# Designing a nanobody against a bacterial response regulator

The target was a putative two-component transcriptional regulator from bacteria, possibly a single domain of the full protein. Its site comprised an N-terminal strand, an adjoining helix, and the loops and strands near the C-terminus.

Target sequence: MGGVVFDTRHGRATVDGVPVDLTSQEVAVLSYLIHNTGRLISRTELSEHIYEYDGDRDSNTIAVFINRLRKKLGPDLIQTVRGRGYMIDAA

Starting nanobody: QVQLVESGGGLVQAGGSLRLSCAASRRSFHLISFAWFRQAPGKEREFVAKITWNLGTTTYGDSVKGRFTISRDNAEYLVYLQMDSLKPEDTAVYYCAALFFRIDGYLFVFRRYWGQGTQVTVSS

Backbone model:
């Protein structure tokens, strides 16, 4: 994967200059991780910030969104810490 | 500009060891991870190992797990690949790669940089 550009204002991404379609949930997850680089974010925390208060708080759907983001944007952008959550690790 | 310089490749007999090194130039970019990939003749480029910069979390390809060890020196921006119990199947050009990001206004820009590669040849 060469280059990924994510426009946080419009919720749009390109990979090697080619637009990649992201759903609103994928944008919400990615935006949250990007604004919290270097901090480990639990599935529960992601769910609470992505979904308001209905049955969409199932943390298992967060893993699906993460996997979709990895397929679309590359496997190395988002780190999983097993049993703990997700982060974009930053130096 | 980020530049990656690999060293340590060469010819070694089966069962032997080699240590590859990769040096990255420093910039104001945020470093996410280093990785090693390899490409054998007639094959696609294969993931070998990855280390995340801040946490130091390592990941290995199945074909090298238990034999290869990735490590890094944060202060010097160096990454290493210790290759033990080498097999003829490990013969390939080995590439260092580094993933960085930067923020440009509302844009988050992630880019991977590649070294030129170093040849490893394992004779039977």
């Amino acid at each position: 994967m060469g280059g990924v550009v994510f426009d946080t204002r419009h919720g749009r991404a390109t990979v090697d200059g080619v637009p990649v379609d992201l759903t609103s949930q994928e944008v919400a997850v990615l935006s949250y991780l990007i604004h919290n680089t270097g901090r480990l974010i639990s599935r529960t925390e992601l769910s609470e910030h992505i979904y308001e208060y209905d049955g969409d708080r199932d943390s298992n759907t967060i893993a699906v969104f993460i996997n979709r983001l990895r397929k679309k944007l590359g496997p190395d952008l988002i780190q999983t810490v097993r049993g703990r959550g997700y982060m974009i690790d930053a130096a | 500009q980020v530049q990656l310089v690999e060293s340590g490749g060469g010819l070694v007999q089966a069962g032997g060891s080699l240590r590859l090194s990769c040096a990255a130039s420093r910039r104001s970019f945020h470093l996410i991870s280093f990785a090693w990939f390899r490409q054998a003749p007639g094959k696609e480029r294969e993931f070998v190992a990855k280390i995340t910069w801040n946490l130091g979390t390592t990941t290995y390809g199945d074909s090298v797990k238990g034999r290869f060890t990735i490590s890094r020196d944060n202060a010097e921006y160096l990454v290493y690949l210790q290759m033990d119990s080498l097999k003829p199947e490990d013969t390939a050009v080995y590439y260092c790669a580094a993933l960085f990001f930067r923020i440009d206004g509302y844009l988050f820009v992630f880019r991977r940089y590649w070294g030129q590669g170093t040849q490893v040849t394992v004779s039977s």

Numbering is sequential along each chain, without an antibody numbering scheme. Initially, binder CDR3 paired its backbone with target G2, V4, F6 and T8, while CDR2 lay against target Q79, M87 and D89. Binder K50 and R112 formed salt bridges with target D76.

Every change was made to the binder. All structures and binding effects here were computed, and only experiments could confirm them.

## 1. Positions 107 and 110

With L107→G + F110→Y, the modelled interface deteriorated sharply relative to the starting design. Glycine gave up leucine's contacts with target V5 and D7, and its flexibility may have loosened the paired strand. Tyrosine hydrogen-bonded to the backbone of target L73 but lost target I34. The start remained the running best.

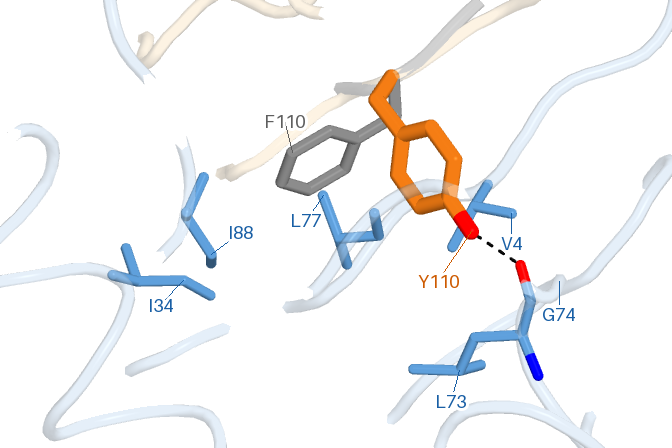
F110→Y near target V4, I34, L73 and L77, with the old side chain gray, the new one orange and target residues blue. Only one of the repeated predictions is pictured each time, with dashes for its possible hydrogen bonds; the text goes by what most predictions agree on, which may be fewer bonds.

## 2. Positions 32 and 109

I32→A + V109→A made the modelled interface deteriorate and was discarded. Binder I32, in CDR1, had only grazed the target, but V109 had rested against target V5, which alanine scarcely reached. Binder L107 also lost that valine, and K50 lost its salt bridge. Poorer coverage of the strand may have contributed.

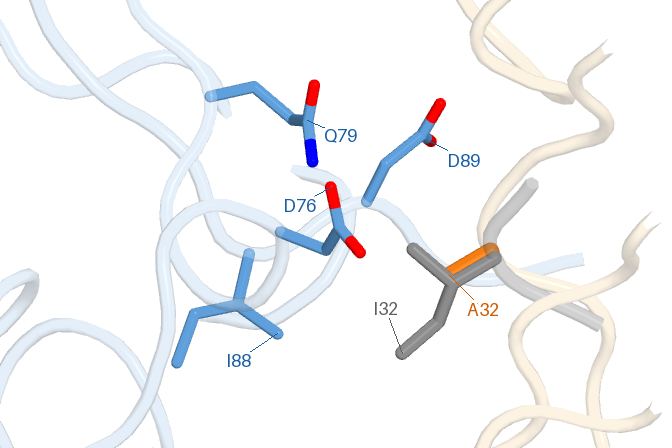
I32→A near target D76, Q79, I88 and D89.

## 3. Positions 57 and 103

T57→F + I103→F improved the modelled interface and became the running best. Neither original residue had held a steady contact. Now the CDR2 ring at 57 lay against target Q79 and V81, and the CDR3 ring at 103 reached target I34. Both plausibly buried previously uncovered nonpolar surface, though their contributions could not be separated.

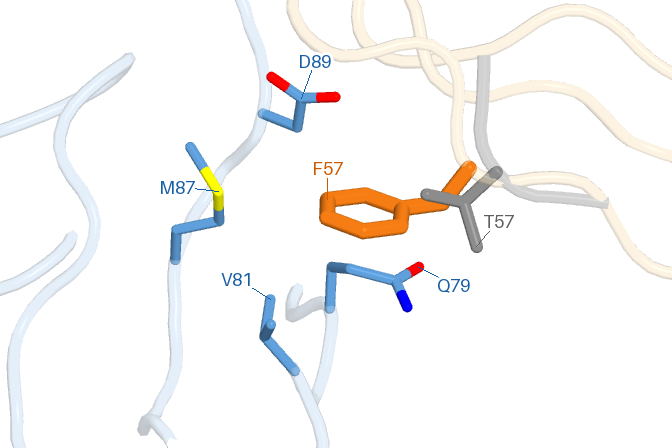
T57→F near target Q79, V81 and M87.

## 4. Positions 54, 103, 106 and 107

After N54→W + F103→L + Y106→L + L107→R, the modelled interface deteriorated greatly, so the round 3 design stayed. Leucine at 103 no longer reached target I34, and binder positions 106 and 107 both lost target D7, despite arginine's complementary charge. Tryptophan kept the backbone hydrogen bond to target D89. Thinner CDR3 packing was a likely cost.

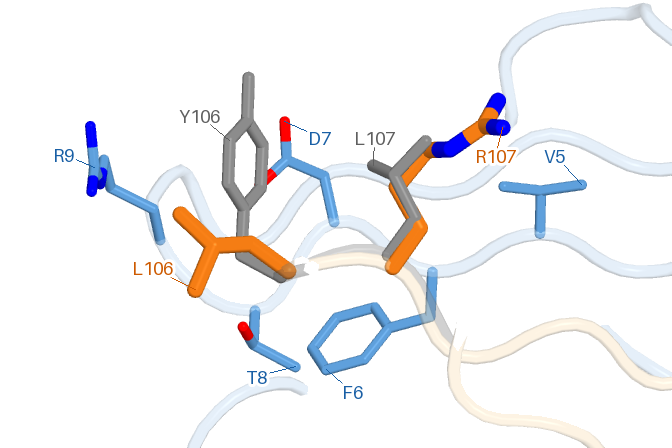
Y106→L + L107→R near target V5, D7, T8 and R9.

## 5. Positions 53 and 110

W53→F + F110→I left the modelled interface essentially unchanged and was not adopted. Phenylalanine still touched target A91, while isoleucine preserved both the backbone pairing with target V4 and the contacts with V4 and L77. This suggested that position 110 could use a nonpolar side chain without a ring.

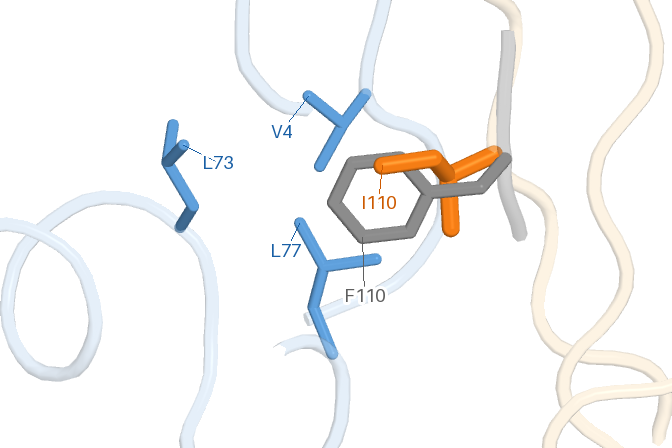
F110→I near target V4, L73 and L77.

## 6. Positions 55 and 108

The modelled interface deteriorated with L55→K + F108→L, and the pair was dropped. Lysine added a salt bridge with target D89 and a hydrogen bond to the backbone of target G38. Leucine retained target I34 but lost side-chain contact with F6 and L77, and binder K50 lost its salt bridge. The new polar bonds apparently did not offset these losses.

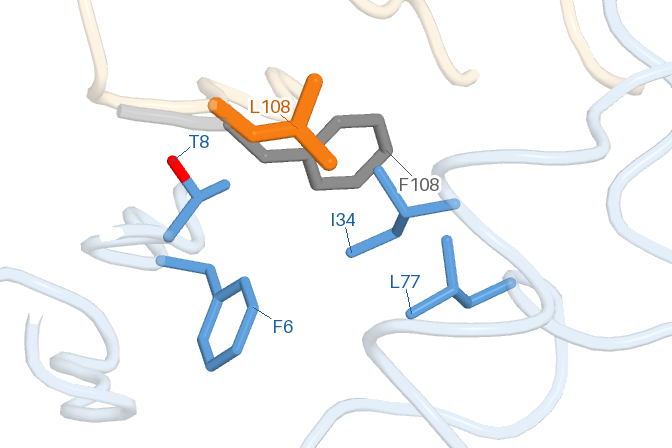
F108→L near target F6, I34 and L77.

## 7. Positions 31 and 103

L31→F + F103→N caused the modelled interface to deteriorate, leaving the running best in place. Position 31 stayed on the fringe of the target's C-terminus. Small, polar asparagine lost target I34, as leucine had in round 4, consistent with a ring being useful for reaching that helix.

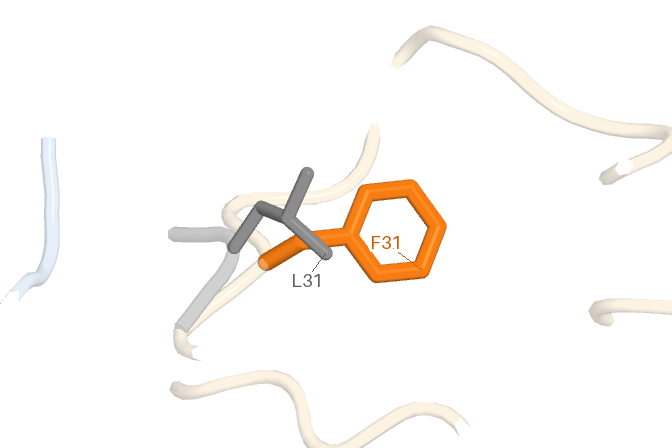
L31→F, with no target residue close enough to be drawn.

## 8. Positions 32, 55 and 106

With I32→A + L55→F + Y106→F, the modelled interface improved, giving a new running best. Locally, contacts were lost: alanine left target I88, F55 left target M87 and D89, and F106 left target D7 while keeping its hydrogen bonds to T8.

However, the pose shifted. Binder S33 hydrogen-bonded to target D89, and framework F37 met target P75 and D76. The gain may have come from this repositioning. I32→A had also featured in round 2, a reminder that a group's outcome does not judge each member.

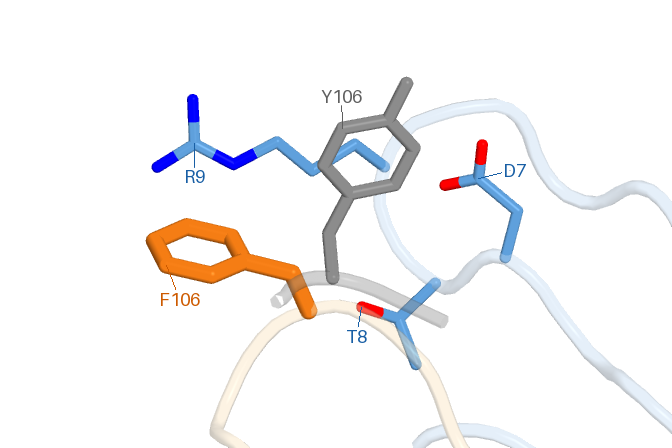
Y106→F near target D7, T8 and R9.

## 9. Positions 58 and 99

T58→K + L99→W deteriorated the modelled interface and was not kept. Lysine lost threonine's faint contact with target Q79, while tryptophan touched target D76 just as leucine had. Binder F37 came away from target P75 and D76, and S33 from target D89, so the extra bulk may have disturbed the new pose.

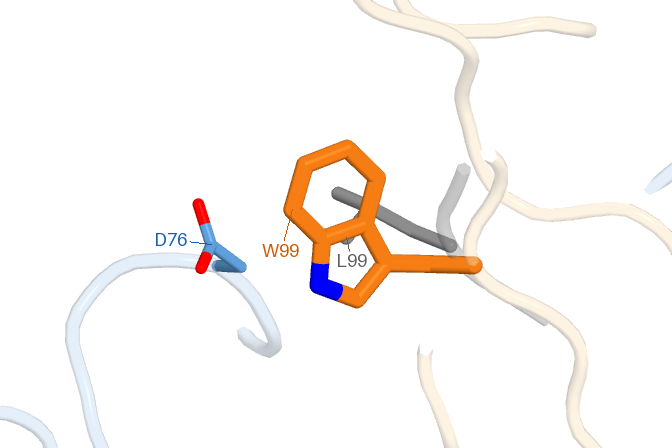
L99→W beside target D76.

## 10. Positions 33, 54, 109 and 111

S33→A + N54→D + V109→A + R111→K brought a large deterioration in the modelled interface and was rejected. Alanine at 33 could not keep serine's hydrogen bond to target D89, and lysine lost arginine's contact with target M1. Positions 54 and 109 had been marginal already, although aspartate may have been unwelcome near the target's acidic D89.

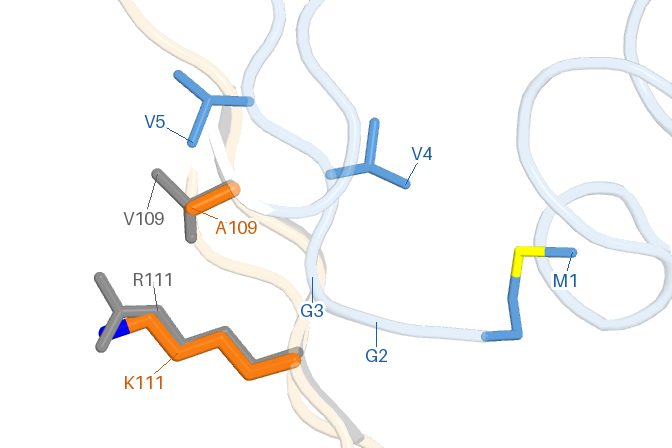
R111→K + V109→A near target M1, V4 and V5.

## 11. Positions 59 and 106

Under T59→I + F106→Y, the modelled interface deteriorated, and the round 8 design stood. Isoleucine replaced a CDR2 hydrogen bond to target Q79 with simple packing. Tyrosine regained target D7 and kept the bonds to T8. The lost hydrogen bond was a possible cause, but neither change was isolated.

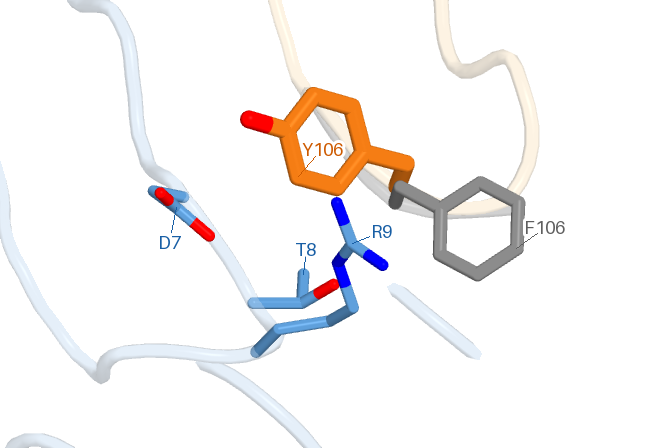
F106→Y near target D7, T8 and R9.

## 12. Positions 33, 57, 101 and 103

The modelled interface deteriorated markedly with S33→K + F57→R + F101→D + F103→Y, and none was retained. Arginine kept target M87 but lost L40 and V81. Aspartate gave up packing against target L77, I88 and D89, and brought a like charge near the last. Lysine bonded to the backbone of target D89, and tyrosine to target T8 and H35. Replacing rings with charges at 57 and 101 probably outweighed those bonds.

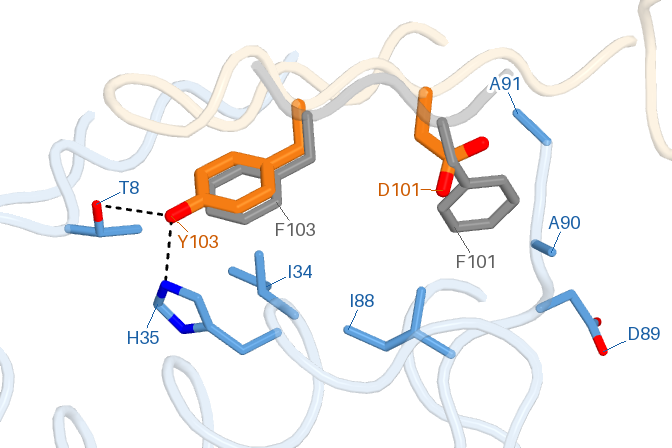
F103→Y + F101→D near target T8, I34, H35, I88 and D89.

## 13. Positions 107, 110 and 111

L107→Y + F110→P + R111→L also made the modelled interface deteriorate steeply and was set aside. Proline has no backbone NH, and the pairing with target V4 vanished, along with contacts to target D76 and L77. Tyrosine hydrogen-bonded to target R9 but left V5, and leucine lost target M1. Broken strand pairing was the likeliest explanation.

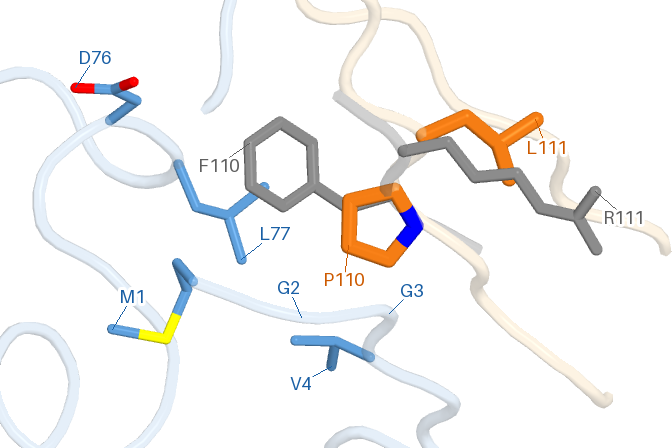
F110→P + R111→L near target M1, V4, D76 and L77.

## 14. Positions 59 and 108

T59→R + F108→Y led to a severe deterioration of the modelled interface and was not carried forward. Arginine lost the hydrogen bond to target Q79, and the pose moved. Binder F108 had nestled among target F6, I34, L77 and I88; tyrosine kept its backbone pairing but lay against T8 and I34. Its hydroxyl was probably ill suited to that nonpolar pocket.

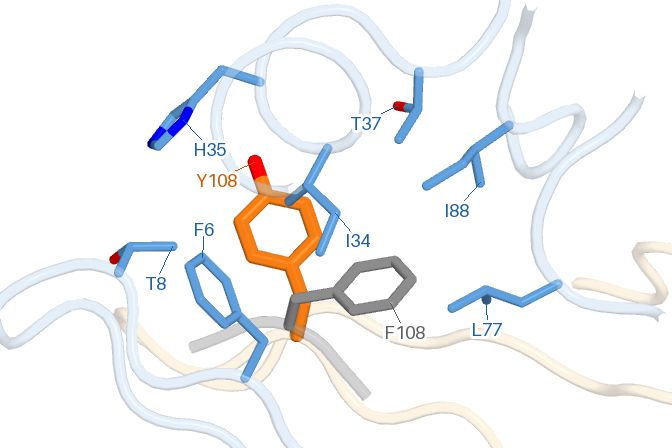
F108→Y near target F6, T8, I34, L77 and I88.

## 15. Positions 99, 106, 109 and 113

With L99→V + F106→P + V109→I + Y113→D, the modelled interface deteriorated heavily, and the running best held. Valine scarcely reached target D76, and binder S33 and K50 lost their bonds to target D89. Yet proline kept the contacts with target T8 and R9, isoleucine gained target V5, and position 113 had no steady contact before or after. The contacts did not clearly explain so large a decline.

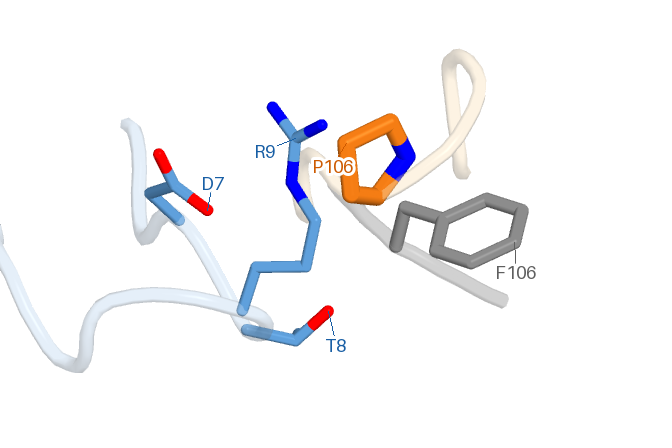
F106→P near target D7, T8 and R9.

## 16. Positions 99 and 108

L99→M + F108→Y deteriorated the modelled interface substantially and was discarded. Methionine preserved contact with target D76, but tyrosine again lost packing with target F6, L77 and I88. Binder F37 and F47 also left target D76. Seeing the round 14 pattern with a different partner strengthened the inference against a hydroxyl at 108.

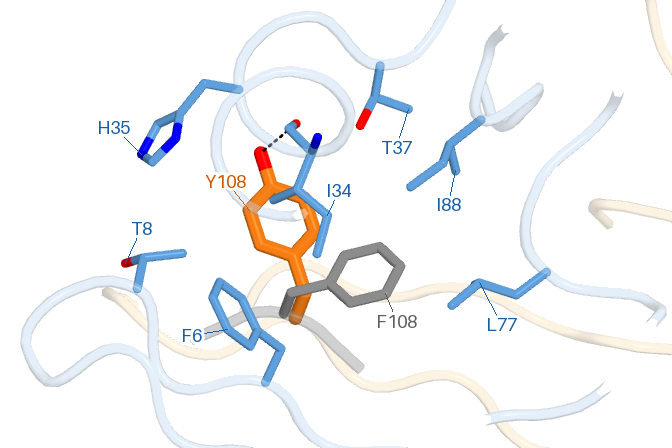
F108→Y near target F6, I34, L77 and I88.

## 17. Positions 33, 59, 101 and 106

S33→D + T59→S + F101→N + F106→M improved the modelled interface and became the running best. Asparagine traded ring packing for hydrogen bonds to the backbone of target D89 and A91, and binder W53 and N54 gained bonds to target D89. Methionine preserved the contacts with target T8 and R9.

This network around the target's tail plausibly outweighed two apparent costs: serine lost the bond to target Q79, and binder D33 sat near the like-charged target D89.

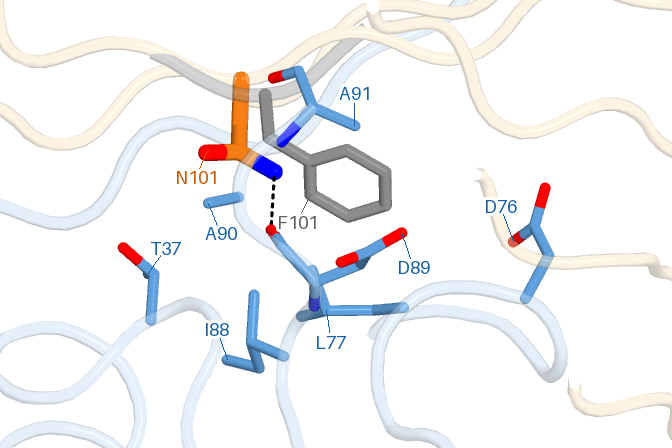
F101→N near target L77, I88, D89 and A91.

## 18. Positions 31, 101 and 110

After L31→F + N101→D + F110→K, the modelled interface deteriorated drastically, and the changes were rejected. No reliable binding arrangement emerged, so new contacts could not be read. Lysine may have been unsuited to the nonpolar patch at target V4 and L77, and aspartate lacked asparagine's side-chain donor for the backbone of target D89. Binder L31 had been peripheral.

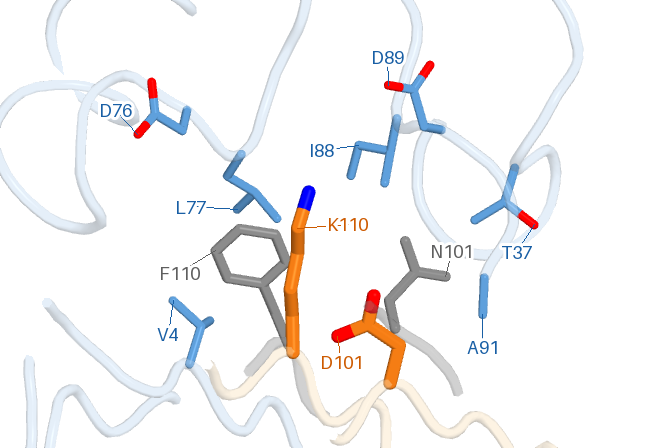
F110→K + N101→D with target V4, L77, D89 and A91.

## What the predictions favor

The round 17 design was the overall best, with a confidently modelled interface that was greatly improved over the start. It carried I32→A + S33→D + L55→F + T57→F + T59→S + F101→N + I103→F + Y106→M.

Final nanobody: QVQLVESGGGLVQAGGSLRLSCAASRRSFHLADFAWFRQAPGKEREFVAKITWNFGFTSYGDSVKGRFTISRDNAEYLVYLQMDSLKPEDTAVYYCAALFNRFDGMLFVFRRYWGQGTQVTVSS

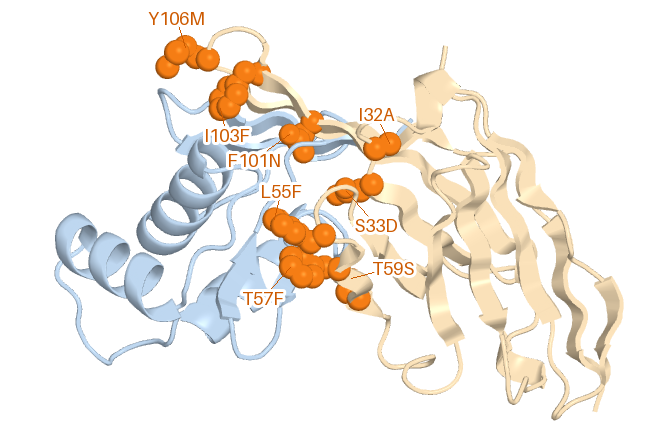
The final complex, with the target pale blue, the binder pale orange and side chains that differ from the start as orange spheres.

Because changes came in groups, individual preferences remain inferences. The predictions favored a CDR3 strand pairing through binder 106, 108, 110 and 112 with target T8, F6, V4 and G2. Along it, they favored phenylalanine at 108 against target I34 and L77, phenylalanine or isoleucine at 110, and leucine at 107 over target V5. Position 106 accommodated methionine as well as rings.

Beyond the strand, the best models had phenylalanine at binder 103 against target I34 and at 57 against target V81 and M87. Neutral asparagines at binder 54 and 101 bonded to the target's tail, while binder K50, L99 and R112 surrounded target D76.

The predictions argued against tyrosine or leucine at binder 108, proline or lysine at 110, aspartate at 101, and giving up the rings at 57 and 103. Extra polar bonds seldom compensated when nonpolar contacts along the paired strand were lost.